Side-chain substitutions in a minibinder against a DUF4377 protein

The target was a DUF4377 domain-containing protein from Flavobacteriales, possibly a single domain of it: MKRPLHVLVLVFSLSLFFSCDDVFDCLIFSKEPELPNKAFKLGSLNSYYYDEFDAEIKNEPRDNDYGYEFDIEGTLPIGIEAYSDFRTFYLEGIPEEAGEFTFTVYVYVDPPLNYNPDTDSYEEDMCLTWTSKAYTLFINP

The starting design was a helical minibinder of 66 residues: SEEDKRQNAELRDAFIEAYNTSQDPEKKELFDRLYQEFMALEAAFPGSPEARAMRAALIEFFRENQ

Modelled complex:
Amino acid sequence: MKRPLHVLVLVFSLSLFFSCDDVFDCLIFSKEPELPNKAFKLGSLNSYYYDEFDAEIKNEPRDNDYGYEFDIEGTLPIGIEAYSDFRTFYLEGIPEEAGEFTFTVYVYVDPPLNYNPDTDSYEEDMCLTWTSKAYTLFINP
Amino acid sequence: SEEDKRQNAELRDAFIEAYNTSQDPEKKELFDRLYQEFMALEAAFPGSPEARAMRAALIEFFRENQ
């Protein structure tokens, strides 16, 4: 009876190790969607505008094996629209407003099945399947 | 649709859990076949009532076999 505290400390310590390991793996080794630090090109009023970026998967060289879906919230100048094609997000059009426009891009990814024949199992190594990032577009008068 | 994509993710997770926890090779093979049949149906007829019905049935089936 004098050692129930030691058992509780051991069980609590094991729980911390499991929790820390999971968080550590997600922070360092996890595959997760990533939106780049992108400075969109400066635009000009009434002039054709095009700029783009690709979403990527952190810690994954096979970015092309994923599905991608983009969404946007915020403000774009009249005449500029947001589009996507596979893992590319792009802005295109002829702006009819000058100024500073801030918007947030969301990307949602669909990971491929990752079969491990050594264990006869499917691996799950993606902690997050979406992310978001804020961007700014400047249009000169 | 956005709901179809959410439910596709739900099906994928349920399939993986059922497959990985099963210790019966015949069940594992069945799970693979069923998932592949859904993927083929969804690819041929995206968002169809048939694909949606199969997805719902498979989500329940895989969850019951974890």
């Amino acid at each position: 009876m004098k050692r129930p505290l030691h058992v509780l400390v051991l069980v609590f310590s094991l729980s911390l190790f499991f929790s820390c390991d999971d968080v550590f793996d997600c922070l360092i080794f996890s595959k997760e969607p990533e939106l780049p630090n992108k400075a969109f090109k400066l635009g000009s009023l009434n002039s054709y505008y095009y700029d783009e970026f690709d979403a990527e998967i952190k810690n994954e060289p096979r970015d092309n094996d994923y599905g991608y879906e983009f969404d946007i919230e915020g403000t774009l100048p009249i005449g500029i629209e947001a589009y996507s094609d596979f893992r590319t997000f792009y802005l295109e059009g002829i702006p009819e407003e000058a100024g500073e426009f801030t918007f947030t891009v969301y990307v949602y990814v669909d990971p491929p099945l990752n079969y491990n024949p050594d264990t006869d199992s499917y691996e799950e190594d993606m902690c997050l399947t979406w992310t978001s990032k804020a961007y700014t577009l400047f249009i000169n008068p | 649709s956005e709901e179809d994509k959410r439910q596709n993710a739900e099906l994928r997770d349920a399939f993986i859990e059922a497959y990985n926890t099963s210790q019966d090779p015949e069940k594992k093979e069945l799970f693979d076949r069923l998932y592949q049949e859904f993927m083929a149906l969804e690819a041929a007829f995206p968002g169809s009532p048939e694909a949606r019905a199969m997805r719902a049935a498979l989500i329940e089936f895989f969850r019951e076999n974890q």

The site combined strands and loops rich in acidic and aromatic residues. From the binder's first helix, K5 formed a salt bridge with target E69, while R12, F15, I16, Y19 and N20 lay along the target loop spanning P111 to E124. K28, D32 and Y35 met the same loop from the second helix. All structures and outcomes described here came from computational prediction, not measurement. Substitutions always refer to the binder, and each variant was built on the running best, initially the starting design.

Versus the running best, the E2H and N20H variant was predicted to be the weaker binder. E2 had sat near the like charges of target E69 and D71, while N20 had packed against target S121 and Y122 and hydrogen-bonded to the Y122 backbone. The variant could not be docked reliably. The larger histidine ring may have disrupted that bond, but the two substitutions could not be judged separately.

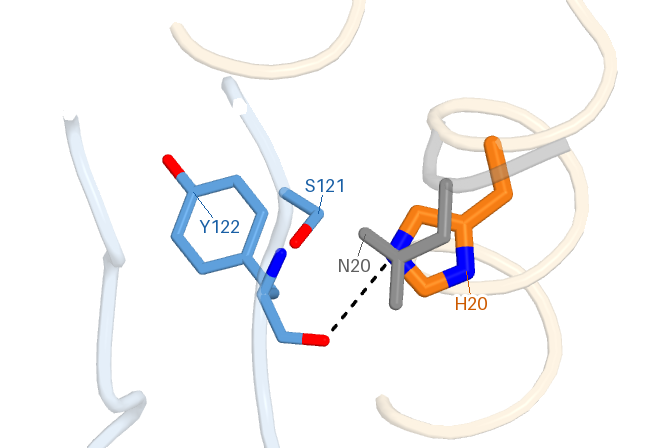
N20H beside target S121 and Y122, with the old side chain in gray, the new one in orange and target residues in blue. Dashes in these pictures mark polar contacts in a single prediction; only those that persist from model to model count as bonds in the text.

Variant Y19E showed a computed loss in affinity. The tyrosine had rested against target Y115, D120, S121 and Y122 and hydrogen-bonded to D120. No dependable pose emerged with glutamate, which presumably offered too little packing surface and brought a negative charge toward D120.

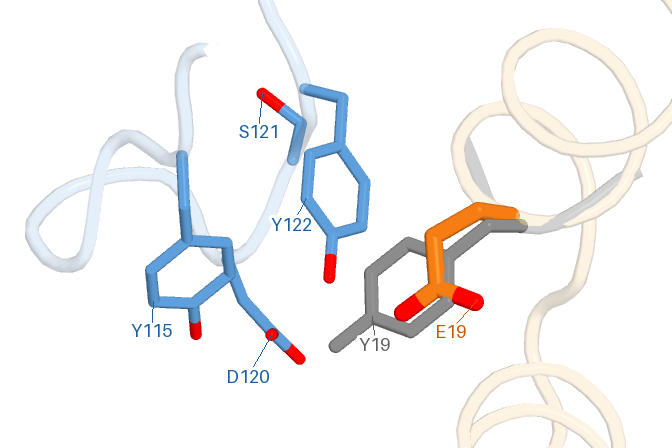
Y19E laid onto the earlier design's pose, with target Y115, D120, S121 and Y122.

R12P was a predicted regression from the running best. The arginine had packed against target P111 and L113 and hydrogen-bonded to the backbone of P112. The variant's placement was uncertain, but proline lacks arginine's reach and hydrogen-bond donors, and may also have distorted the first helix.

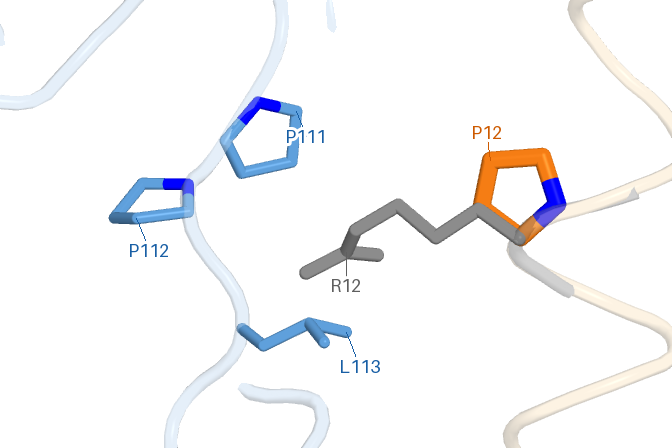
R12P laid onto the earlier design's pose, with target P111, P112 and L113.

When K5N and A43R were made together, predicted binding went up sharply, and the variant became the running best. The binder shifted on the target. Position 5 gave up its salt bridge with target E69, and the asparagine instead packed against Y108 and T129, hydrogen-bonding to the backbones of V109 and T129 and to the T129 side chain. A short amide, able both to donate and to accept, suits such exposed backbone groups.

On the second helix, A43 had made no lasting contact. R43 reached target Y66 and G67, hydrogen-bonded to the backbones of D65 and D110, and formed a salt bridge with D110. Binder R12 and M39 also engaged D110, and S1 bonded to E69 through backbone, although R12, I16 and N20 each gave up some contact with the loop. The gain belonged to the pair, since neither substitution was tried alone.

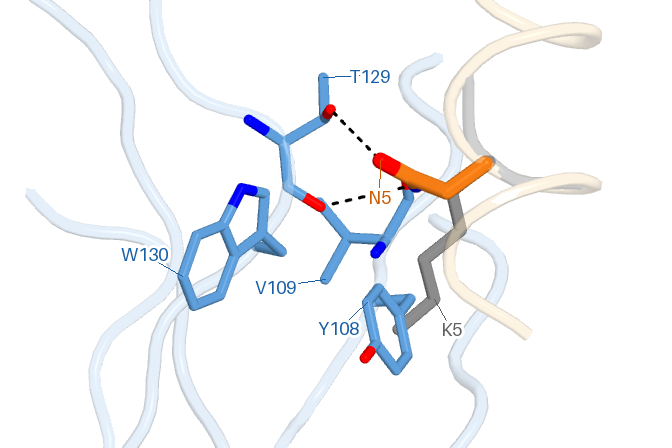
K5N, with the old binder laid onto the new pose, beside target Y108, V109, T129 and W130.

Bearing M39Q, the binder was predicted to bind more strongly, and this substitution was carried forward. Methionine had merely packed against target D110, whereas glutamine hydrogen-bonded to it. An amide of similar length probably made a better neighbor for the carboxylate than a nonpolar chain did.

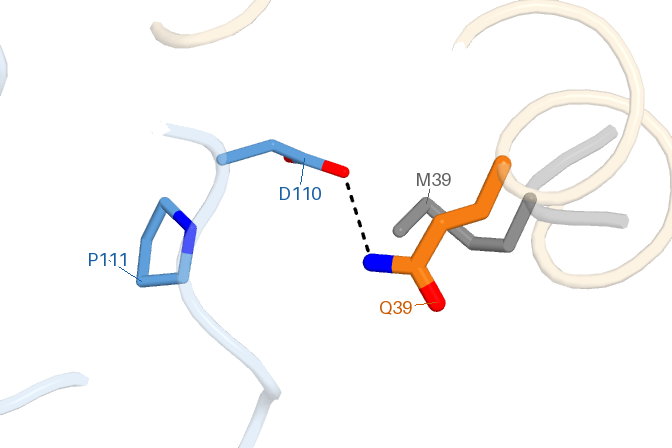
M39Q beside target D110 and P111.

The E2L and D32L variant was probably a stronger binder than the running best, and replaced it. In the shifted pose E2 had lain against target Y108, and leucine reached W130 as well. At position 32, a hydrogen bond to target Y122 gave way to packing against that residue. Binder Q39 added packing on D110, while R12 and I16 left L113 and Y19 left Y115. Both substitutions put a hydrophobic group against aromatic rings and removed negative charge near an acidic target, so either could have driven the gain.

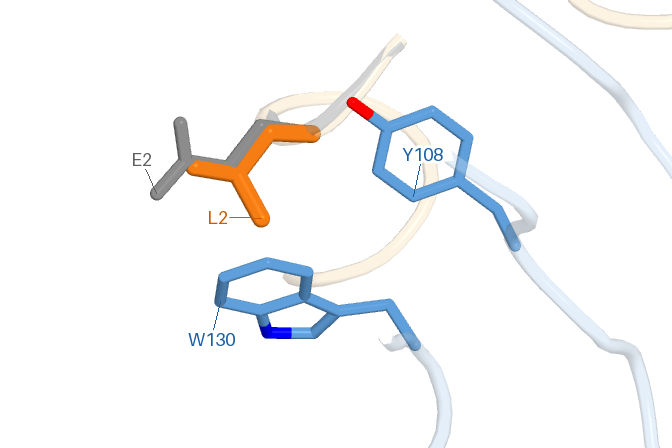
E2L beside target Y108 and W130.

Variant L2I with R43Q gave a modelled loss in affinity. Isoleucine, which branches closer to the backbone, kept target Y108 but missed W130. Glutamine, shorter than arginine and neutral, held none of the contacts around target D65 and D110. Binder Q39 also let go of D110, and L32 of Y122, so the damage appeared to spread beyond the substituted positions.

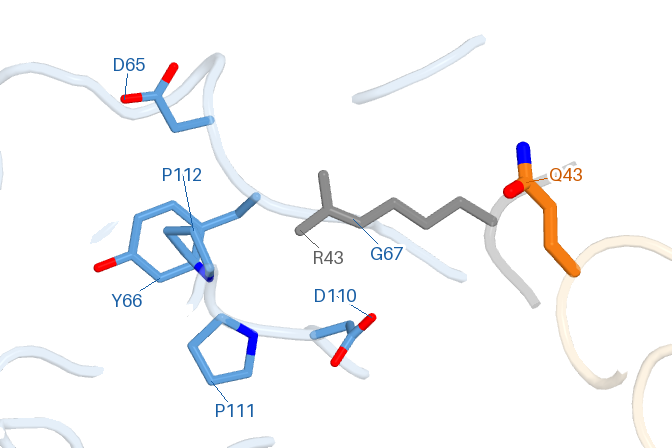
R43Q beside target D65, Y66, G67, D110, P111 and P112.

T21S brought no appreciable predicted change, and the running best was kept. Neither threonine nor serine at this first-helix position made steady contact with the target, so removing a methyl group probably mattered little. Binder K28 gained packing against target D120 without evident benefit.

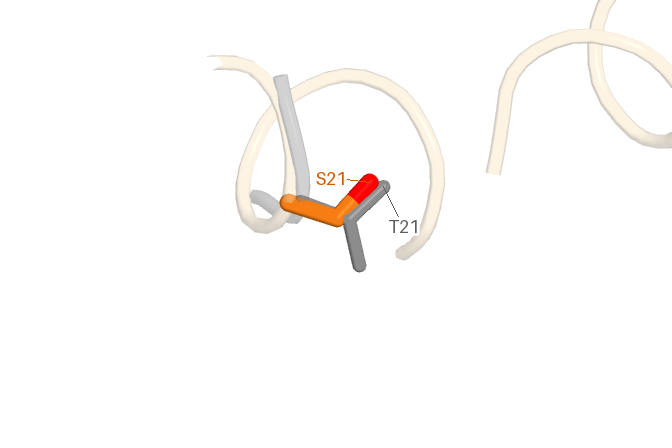
T21S, with no target residue near enough to be drawn.

With Y19E and Q39Y, predicted binding went down steeply. E19 retained only the packing against target Y122, giving up D120 and S121. Y39 lay against target D110 but lacked glutamine's hydrogen bonds to D110 and the P111 backbone. New contacts from binder N8 and R12 did not compensate. Y19E had already fared poorly alone in the starting design, so it probably contributed here, leaving the cost of Q39Y uncertain.

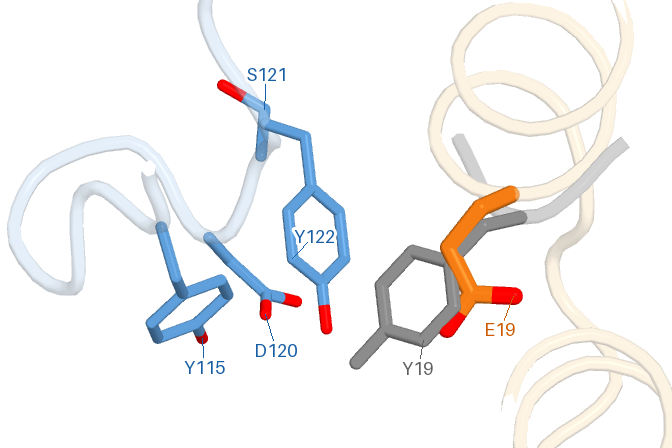
Y19E beside target Y115, D120, S121 and Y122.

Bearing L32W and R43W, the binder was expected to bind far less strongly. W32 still packed against target Y122, but W43 found no stable partner, and binder Q39 lost part of its hold on D110 and P111. Bulk alone apparently could not replace a flexible, positively charged side chain at this acidic patch, although the larger ring at position 32 may also have been costly.

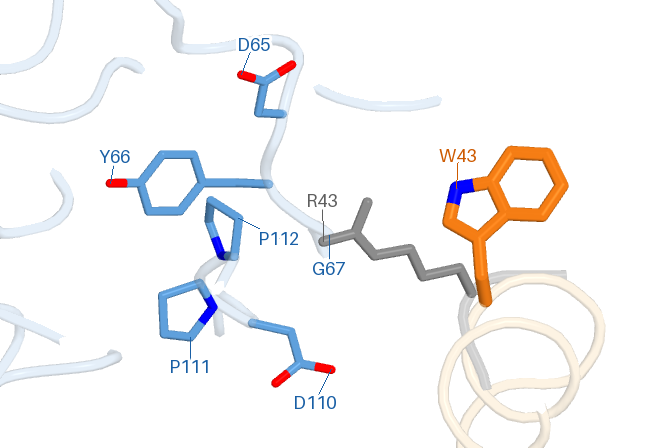
R43W beside target D65, Y66, G67, D110, P111 and P112.

Versus the running best, the L2A and F15Q variant was probably a much weaker binder. Alanine kept target Y108 but fell short of W130. F15 had packed against target L113 and Y122, whereas glutamine only grazed L113. Binder N5 also lost its packing on T129, and D4 came near the like charge of E69. The loss plausibly reflected reduced hydrophobic contact in two separate parts of the site.

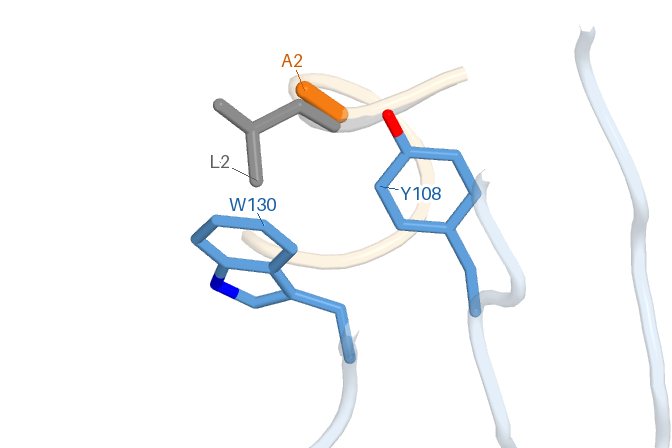
L2A beside target Y108 and W130.

Variant L32S with R43G showed a large computed loss in affinity. Serine scarcely reached target Y122, and glycine had no side chain to take over from arginine around D65 and D110. Binder Q39 lost its contacts with D110 and P111 too. Glycine may additionally have loosened the second helix, and added packing by I16, Y19 and K28 did not make up the difference.

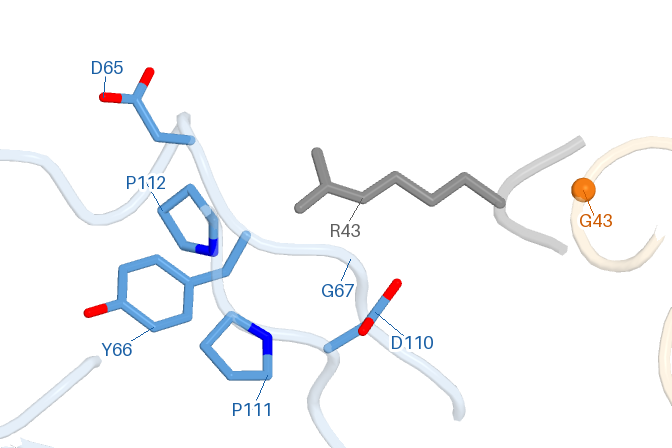
R43G beside target D65, Y66, G67, D110, P111 and P112.

S1D with F15Y was a large predicted regression, and yielded no trustworthy pose. S1 had made a backbone hydrogen bond with target E69, so an aspartate there might have been repelled. Tyrosine added a polar hydroxyl to the ring that had packed against target L113 and Y122, where it might have been crowded or left unpaired. Either explanation remained possible.

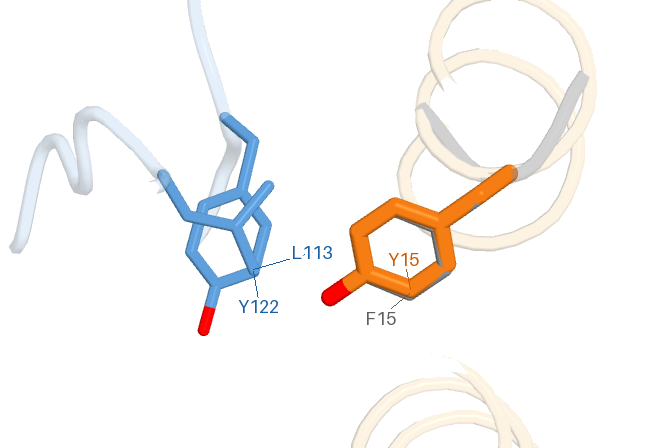
F15Y laid onto the earlier design's pose, with target L113 and Y122.

When R12E was combined with F15Y, predicted binding fell sharply, again without a reliable pose. In the running best, R12 packed against target P111 and formed a salt bridge with E124, an attraction that charge reversal would be expected to turn into repulsion. F15Y was shared with the previous variant, which cast suspicion on the hydroxyl, but it was never tested alone.

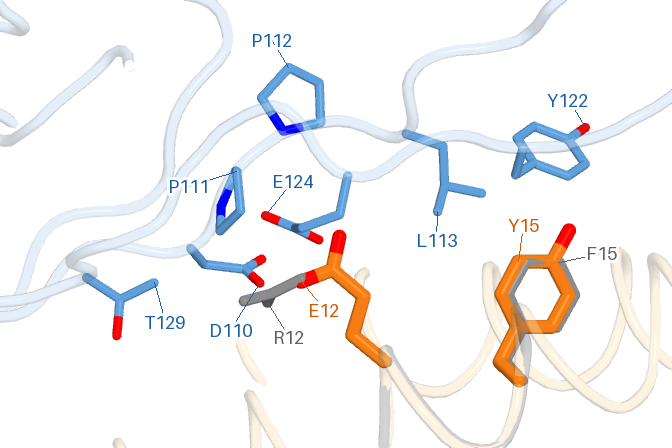
R12E and F15Y laid onto the earlier design's pose, with target D110, P111, P112, L113, Y122, E124 and T129.

Bearing I16R, the binder had about the same predicted binding strength, and the substitution was not kept. Arginine preserved isoleucine's packing against target Y122 and extended to E123 and E124. However, binder R12 lost its salt bridge with E124, and Q39 its packing on D110. The new contacts may simply have been traded for old ones.

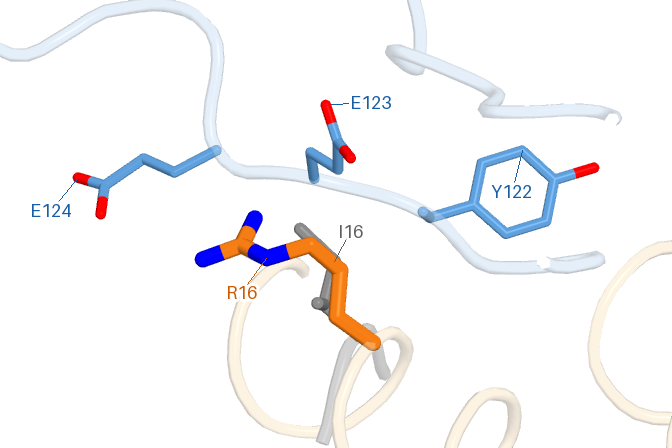
I16R beside target Y122, E123 and E124.

The L2E and R43A variant was probably a far weaker binder than the running best. Both positions had reverted to their starting residues. Glutamate touched target Y108 but not W130, and alanine made no sustained contact. Binder Q39 lost its hydrogen bond to D110, and the packing of N5 on T129 and L32 on Y122 also disappeared. Every replacement of R43 had thus accompanied a predicted loss, though always alongside another substitution.

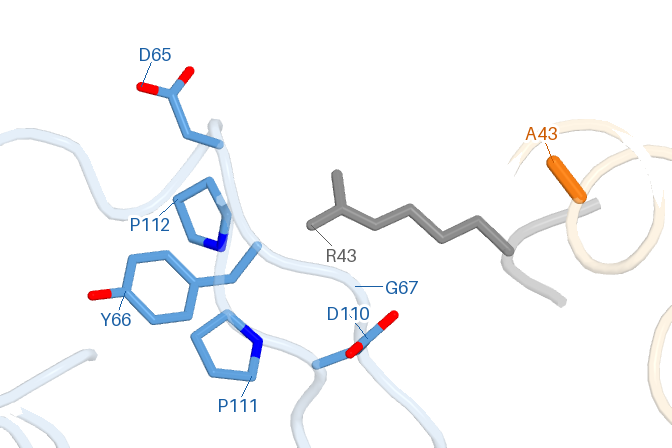
R43A beside target D65, Y66, G67, D110, P111 and P112.

The best design overall carried E2L, K5N, D32L, M39Q and A43R. Its interface was modelled with confidence, and its predicted binding was far better than that of the starting design.

Its sequence was: SLEDNRQNAELRDAFIEAYNTSQDPEKKELFLRLYQEFQALERAFPGSPEARAMRAALIEFFRENQ

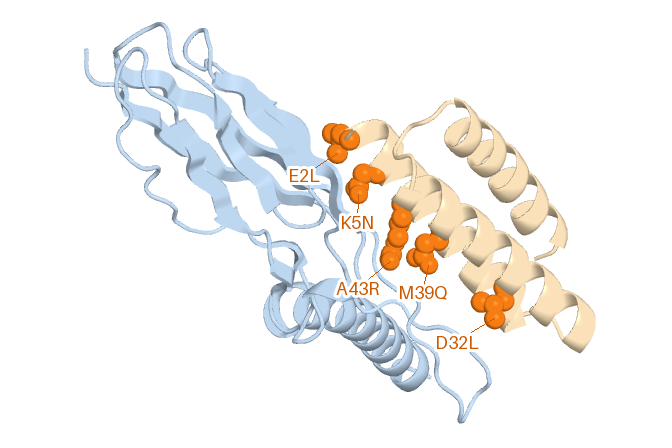
The whole final complex, with the target in pale blue, the binder in pale orange and side chains differing from the start as orange spheres.

Against this target, the predictions favored polar side chains that paired with its acids and exposed backbone: asparagine at binder position 5 against V109 and T129, arginine at 12 near E124, glutamine at 39 against D110, and arginine at 43 reaching D65 and D110. They favored hydrophobic packing on its rings, with leucine at 2 against Y108 and W130, phenylalanine at 15 against L113 and Y122, and leucine at 32 against Y122. Tyrosine at 19 supplied both packing and a hydrogen bond to D120. Binder N20, K28 and Y35 completed the hold on the loop, while positions 16 and 21 tolerated the substitutions tried.

The predictions most directly disfavored glutamate at 19 and proline at 12. Paired substitutions also argued against removing the arginine at 43, making position 15 more polar, shrinking the leucines at 2 and 32, and placing acids at 1, 2 or 12. Binder D13 and E42 remained near the like charges of target E124 and E69, and whether relieving them would help was left untested.